User: The target is a lysozyme from a Nitrospinota bacterium, possibly one domain of the full protein, and the design is a 71-residue minibinder.

Target sequence: MVKVLVLPDEKFPNGITKEEALRFLAQDIKIAETAIQRKVKVGLVQHQFDALTSLVFNIGGGAFGDSTLLRLLNRGEYNKAANEFLAWDKVQVKKGVWITSDVLVKRRRIERDLFLNGNYE

Starting binder: SKVMIKILLIWKILEYTKREKDIDEAKKLIKSLIKKYGKKTKSFLENIVESYNKKQGEPDEELNELVSKIN

Predicted structure:
């Protein structure tokens, strides 16, 4: 559903309000949250869950399911899992061509800090 | 949470939009978040403003000033 709303080269459809866009986004956030709930087998506090939700919303449930981050997390290795946020710093600029995104690097550091320390600031 | 939903919406808009009106809408949302939630989510807002500046191709003086004032 969110792919229809915000895919590359797509516009907001005529007649879509800001309120409707937020509803569609909330559905996609729920998809990410559900993937975390299904795949993570250890305890999470709210700031850890929020950090994972932000990551999974960006990278997708499939990539998360295959990640070293998830494997470490399910072994109870929370600090090592947190470091794996930093691995997700690439954007595709052409088919098959990936480069490091400075914005994603900083986003991953912020998400890692939220996961480790509960720092929303 | 509600603030995280709005942050994620802005990132998605900036990531995929090519239209000036959508970029302008993103700016309006960023200003609203700074006003309502600035101190609670400063680092995320700084990162979003950086994303916005990159999408614009130049620094936005108003957004930079607003985010710099967050305690």
């Amino acid at each position: 559903m969110v792919k229809v709303l915000v895919l590359p080269d797509e516009k907001f459809p005529n007649g879509i309000t800001k309120e409707e866009a937020l509803r569609f986004l909330a559905q996609d956030i729920k998809i990410a949250e559900t993937a975390i709930q299904r795949k993570v087998k250890v305890g999470l506090v709210q700031h850890q869950f929020d950090a994972l939700t932000s990551l999974v919303f960006n990278i997708g449930g499939g990539a998360f399911g295959d990640s070293t981050l998830l494997r470490l997390l399910n072994r109870g290795e929370y600090n090592k899992a947190a470091n794996e946020f930093l691995a997700w710093d690439k954007v595709q600029v052409k088919k098959g061509v990936w480069i490091t995104s400075d914005v994603l690097v900083k986003r991953r550091r912020i998400e890692r800090d939220l996961f480790l320390n509960g720092n929303y600031e | 949470s509600k603030v995280m939903i709005k942050i994620l919406l802005i990132w998605k808009i900036l990531e995929y939009t090519k239209r000036e009106k959508d970029i302008d809408e993103a700016k309006k949302l960023i200003k609203s978040l700074i006003k309502k939630y600035g101190k609670k989510t400063k680092s995320f807002l700084e990162n979003i403003v950086e994303s916005y500046n990159k999408k614009q191709g130049e620094p936005d003086e108003e957004l930079n000033e607003l985010v710099s004032k967050i305690n």

What is the site like?

Reply: It is mostly helical. The target offers nonpolar side chains such as L25, I29, F57, V103, I110 and L114, alongside charged D50, K106 and R107 and a tail ending in Y120 and E121. The binder faces it mainly with helices 1 and 3. All structures and binding changes here are a model's predictions, not observations.

User: What does L9A+E15R+E25K+F44Y do to the binder? L9 rests on target L22 and L25, and F44 on target I110 and L114, while E15 and E25 only graze target N58 and K18, respectively.

Reply: It is predicted to be very harmful, leaving no reliable pose. Shrinking L9 or adding a hydroxyl to F44 could spoil nonpolar packing, but four simultaneous changes obscure the cause. The starting binder remains the parent sequence, the best so far, on which each step builds.

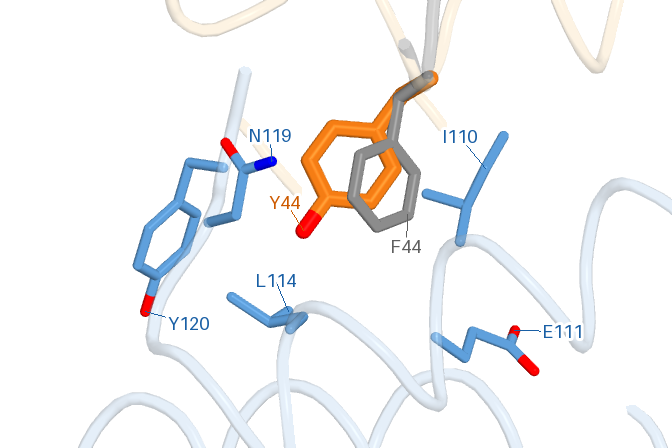
F44Y overlaid on the earlier pose near target I110 and L114, with the old side chain gray, the new one orange and target residues blue. In every panel, a dashed line is a polar contact in that particular model; the text counts only contacts that most of the models share.

User: And K40I+K54Y? K40 makes a backbone hydrogen bond with target E121, and K54 brushes target V103.

Reply: The calculation strongly disfavors it and finds no dependable pose. The old contacts do not explain this, though losing two positive charges near acidic target residues might matter.

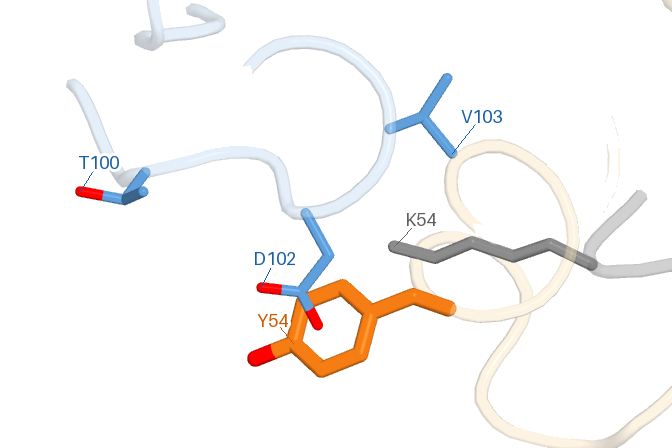
K54Y overlaid on the earlier pose beside target D102 and V103.

User: What about V3L+R19I? V3 has no stable contact, and R19, in a loop, hardly reaches target F12.

Reply: Predicted affinity rises sharply, making this the parent sequence. L3 now lies against target Y120, while I19 makes no lasting contact. The pose shifts: binder S1 meets target Q46 and hydrogen-bonds to target D50, binder M4 also reaches D50, and binder I5 leaves target L25. Leucine's extra reach may help anchor the start of helix 1, although either change could drive the shift.

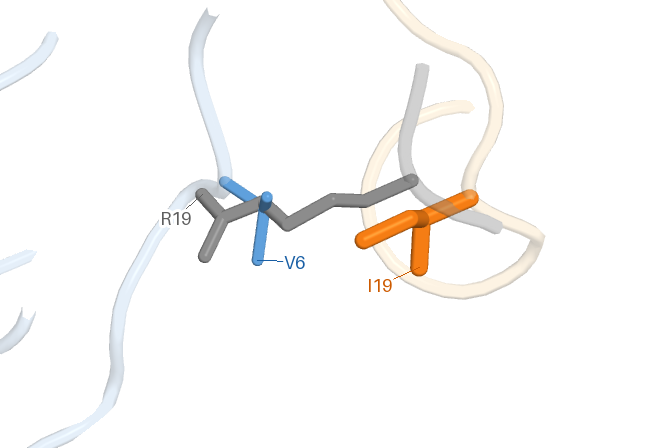
R19I near target V6, with the old binder superimposed on the new pose.

User: How does L9Y+W11Y fare? L9 now touches target L25, A26 and I29, and W11 touches target V103 and R107.

Reply: It comes out ahead in the prediction and becomes the parent sequence. Y9 keeps the same partners, Y11 retains only R107, and binder M4 gains target S54. A smaller ring may sit more comfortably against arginine, but neither change is tested alone.

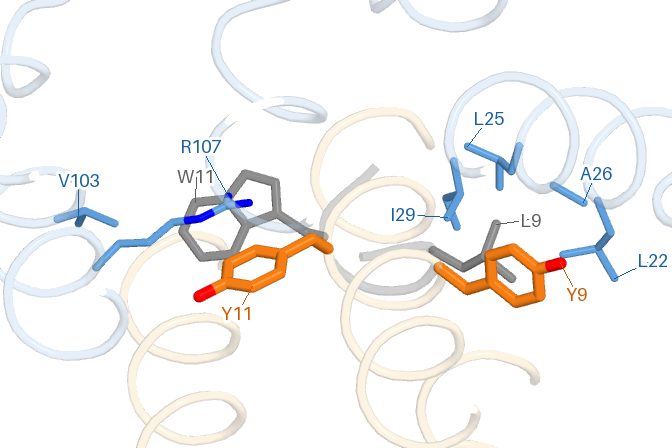
L9Y+W11Y with target L25, A26, I29, V103 and R107.

User: What happens with L8V+K12I? L8 nestles among target I29, T53, S54 and F57, and K12 lies along target L25 and F57.

Reply: Predicted affinity falls steeply. I12 keeps both partners, but V8 loses T53 and S54, and binder S1, L3 and M4 each lose a contact. Valine is probably too short for this hollow, and both new residues branch near the backbone, which suits helices less well.

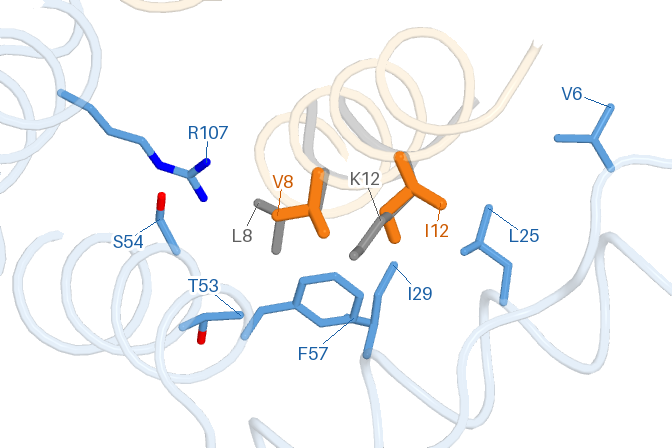
L8V+K12I among target L25, I29, T53, S54 and F57.

User: And L8R+F44M? L8 occupies that hollow, while F44 presses against target I110, E111 and L114.

Reply: The pair is heavily disfavored by the calculation, with no credible pose. Arginine would put a charge among largely nonpolar neighbors, and methionine lacks phenylalanine's broad face. Either could be responsible.

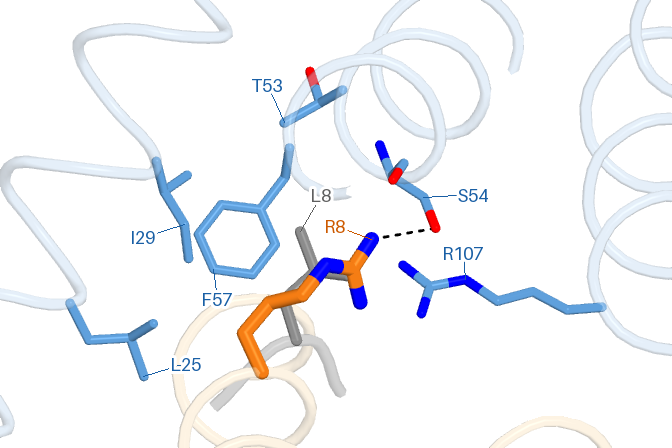
L8R amid target I29, T53, S54 and F57.

User: What about L8H+F44I, replacing the same two residues?

Reply: This is predicted to be very harmful too, and no pose is trustworthy. Histidine may be too polar for the hollow, and isoleucine may cover less of target I110 and L114.

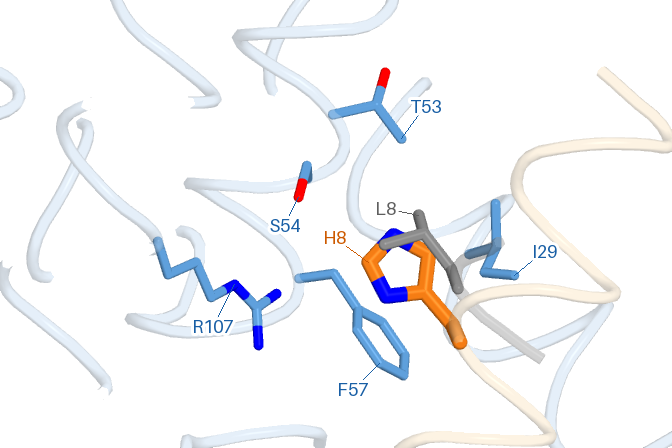
L8H beside target I29, T53, S54 and F57.

User: What does M4K+I13A do? M4 touches target D50 and S54, and I13 skims target L25.

Reply: It comes out far behind in the prediction, without a settled pose. Lysine could in principle pair with D50, but any such benefit is not evident. Both changes remove nonpolar surface, which may be the cost.

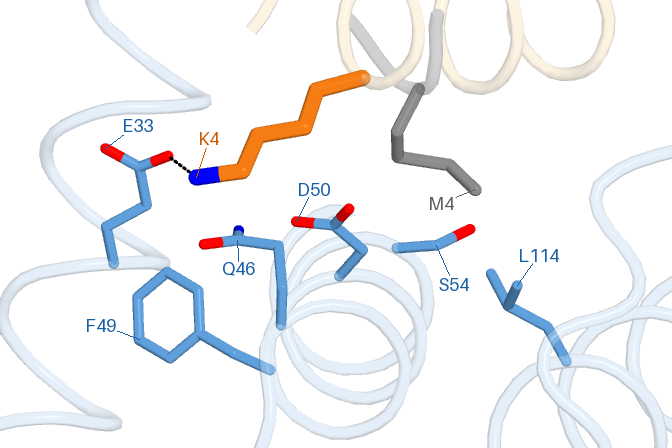
M4K near target D50, S54 and L114.

User: And Y11L+E15Q? Y11 leans on target R107, and E15 just reaches target V6.

Reply: Predicted affinity falls. L11 scarcely meets R107, and Q15 has no regular partner. Binder F44 gains target S54 as binder M4 loses it, and binder Y16 trades target V6 for V4. An aromatic face probably suits arginine's flat, charged end better than leucine does, though E15Q may contribute.

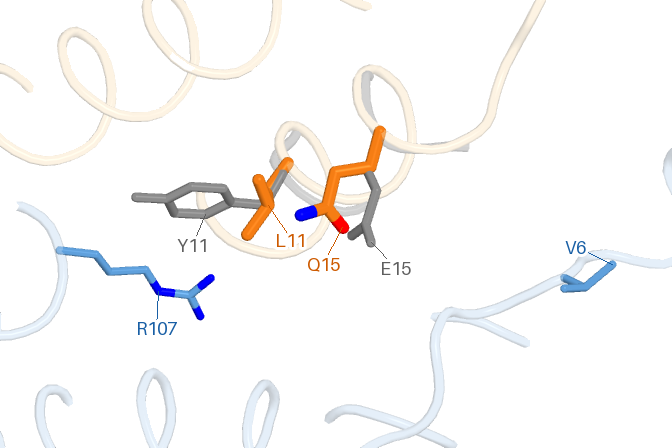
Y11L+E15Q with target R107 and V6.

User: How about K6I+Y9I+T17S+E46K? Only Y9 has consistent contacts, with target L25, A26 and I29.

Reply: The set is favored by the calculation and becomes the parent sequence. I9 keeps L25 and I29, and the other three still make no stable contact. Binder M4 loses target S54, and binder Y16 loses target V6. The contacts do not explain the gain, but they suggest position 9 can serve this nonpolar patch without a ring.

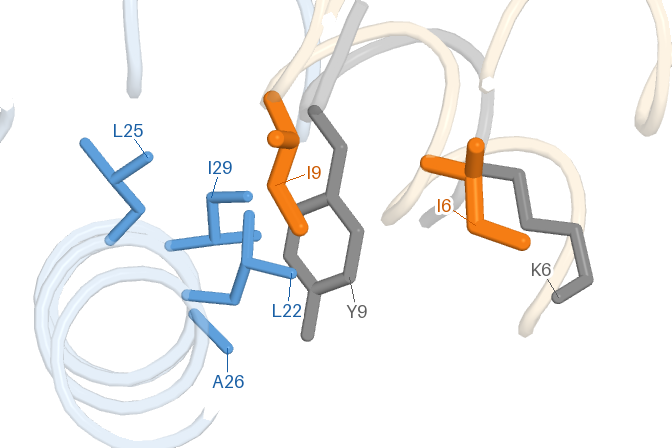
Y9I and K6I with target L22, L25, A26 and I29.

User: What follows from M4W+Y16I? M4 rests on target D50, and Y16 grazes target V2.

Reply: Predicted affinity drops a long way. W4 touches target D50, S54, L114 and Y120 and hydrogen-bonds to the D50 backbone. I16 reaches target L7, and binder K40 gains a backbone bond with target E121. However, binder S1 loses target Q46 and its hydrogen bonds to D50. The bulky ring may displace the binder's tip, so added contacts need not mean a better fit.

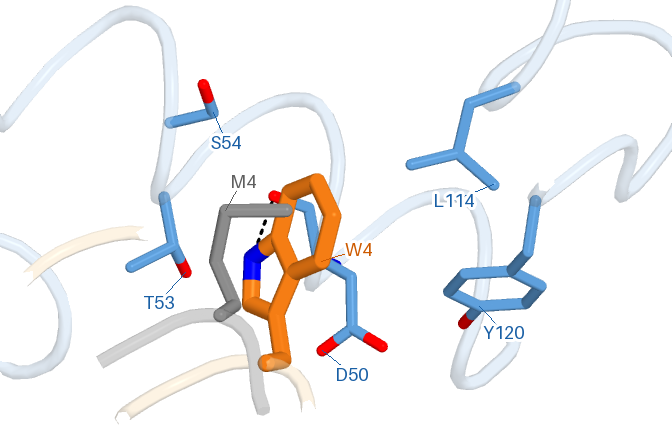
M4W among target D50, S54, L114 and Y120.

User: And M4F+F44Q? M4 again starts against target D50, and F44 against target I110, E111 and L114.

Reply: The calculation strongly disfavors it and yields no convincing pose. Glutamine brings a polar amide to a mostly nonpolar patch, while a rigid ring at position 4 may fit less easily than flexible methionine.

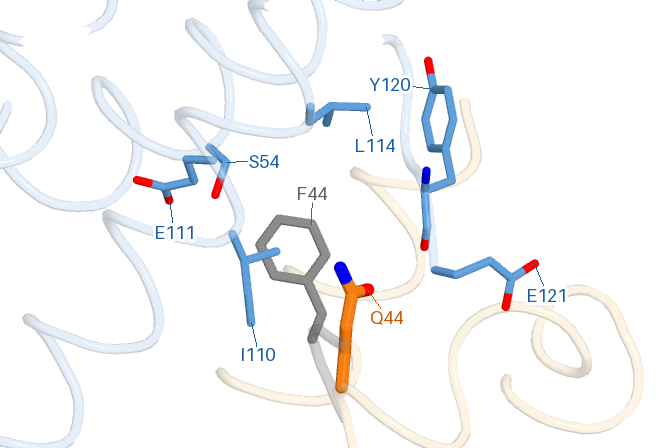
F44Q beside target I110, E111 and L114.

User: What of L8F+F44M, with L8 in its hollow by target F57 and F44 on the target I110 patch?

Reply: It lands far behind in the prediction, with the pose unresolved. Both replacements are nonpolar, so size and shape seem to matter as well. F44M also accompanies L8R, however, and could account for both results.

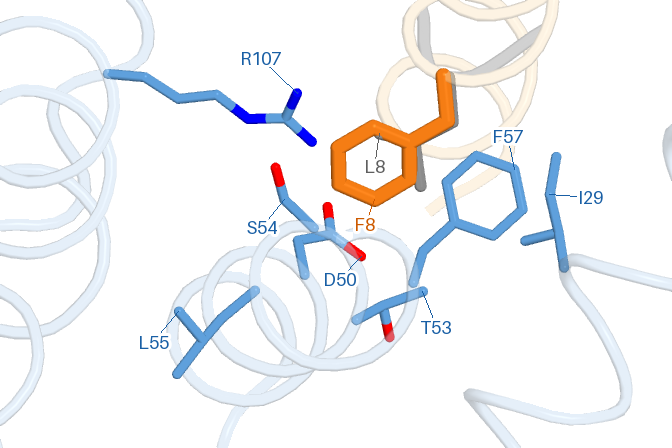
L8F overlaid on the earlier pose among target I29, T53, S54 and F57.

User: How does I13V+Y16W do? I13 now sits against target L25, and Y16 has only a glancing contact with target V2.

Reply: It is predicted to be harmful. V13 loses its hold, while W16 reaches target F12 and L25. The larger ring apparently does not make up for shortening position 13, or brings a cost of its own.

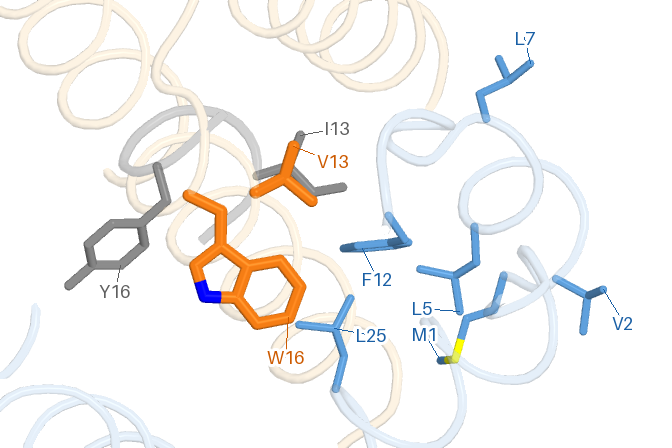
I13V+Y16W near target V2, F12 and L25.

User: And L3R+I5L+K12E+D22L? On the target, L3 touches Y120, I5 touches I29, K12 touches L25 and F57, and D22 touches L7.

Reply: Predicted affinity falls sharply. R3 hardly meets Y120, L5 adds target A26, and L22 only brushes target F12 and A21. E12 keeps its partners but sits near target D28, which shares its negative charge. Despite some gains elsewhere, binder S1 and K39 lose contacts. Repulsion and weaker packing on Y120 are plausible causes, though neither is isolated.

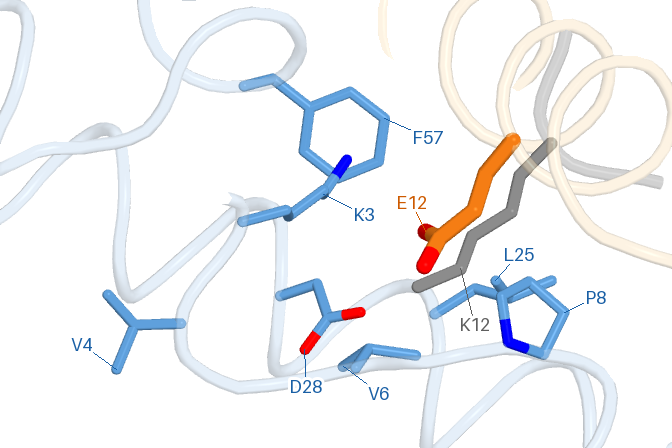
K12E near target L25, D28 and F57.

User: What about E25A+E50Y? Binder E25 lightly touches target K18, and binder E50 forms a salt bridge with target K106.

Reply: This is strongly disfavored by the calculation. A25 has no lasting contact, and Y50 lies against target D102, V103 and K106 without the salt bridge. The wider packing probably cannot replace that charge pair, though losing E25 may also count.

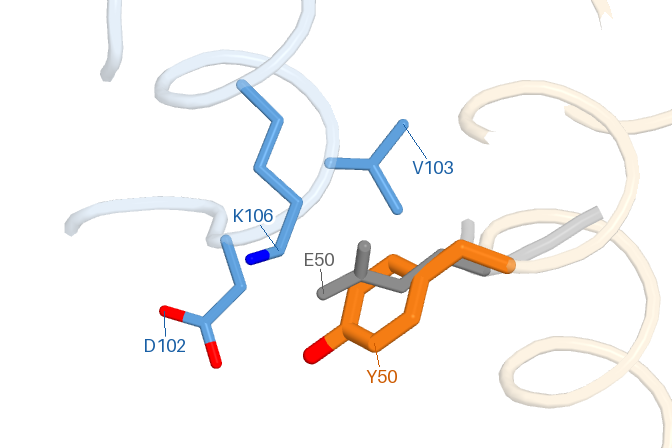
E50Y against target D102, V103 and K106.

User: And Y11M+S43K? Y11 rests on target R107, while S43 touches target I110 and hydrogen-bonds to the backbone of target Y120 and E121.

Reply: It comes out well behind in the prediction, by a large margin. M11 still meets R107. K43 keeps I110 and the E121 bond and gains a salt bridge with target D113, but loses the bond to Y120. Binder M4 replaces binder L3 on Y120, and binder S1 loses contacts. Serine's short hydroxyl may suit the target's tail better, and the missing ring at position 11 may add to the loss.

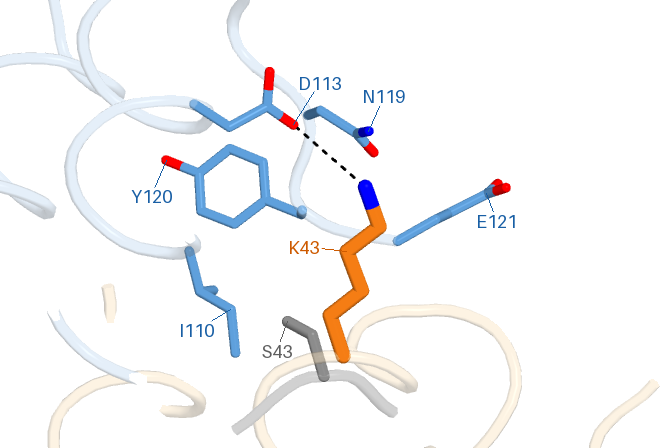
S43K near target I110, D113, Y120 and E121.

User: Which design is best overall, and what does this target want?

Reply: The best carries V3L+K6I+L9I+W11Y+T17S+R19I+E46K. It comes out far ahead of the start in the prediction, with a confidently modelled interface.

Its sequence: SKLMIIILIIYKILEYSKIEKDIDEAKKLIKSLIKKYGKKTKSFLKNIVESYNKKQGEPDEELNELVSKIN

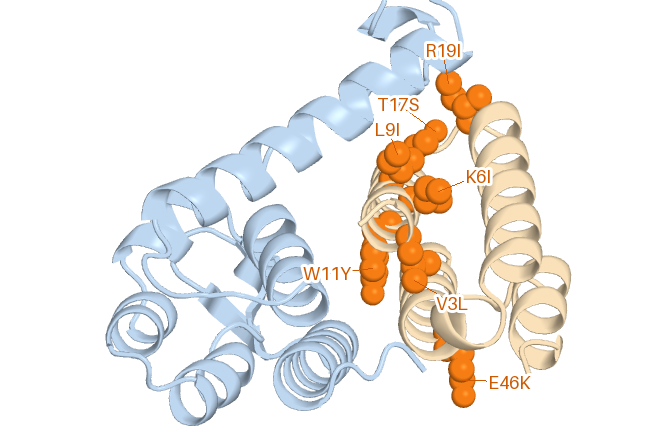
The whole final complex, with the target pale blue, the binder pale orange and side chains that differ from the start as orange spheres.

Reply: Changes always come in groups, so single-position preferences are inferences. On binder helix 1, the predictions favor leucine at 8 in the hollow by target F57, isoleucines at 5, 9 and 13 over target L25 and I29, and leucine at 3 on target Y120. They also favor flexible methionine at 4, tyrosine at 11 against target R107, and lysine at 12, with binder S1 hydrogen-bonded to target D50.

On helix 3, they favor phenylalanine at 44 on target I110 and L114, serine at 43 bonding to the target's tail, and glutamate at 50 opposite target K106. Binder N47 bonds to the target V103 backbone, and binder K39 and K54 pair with target E121 and D102, respectively.

The predictions argue against resizing or adding polarity at binder positions 8 and 44, rings or lysine at 4, a negative charge near target D28, and trading existing hydrogen bonds or salt bridges for extra bulk.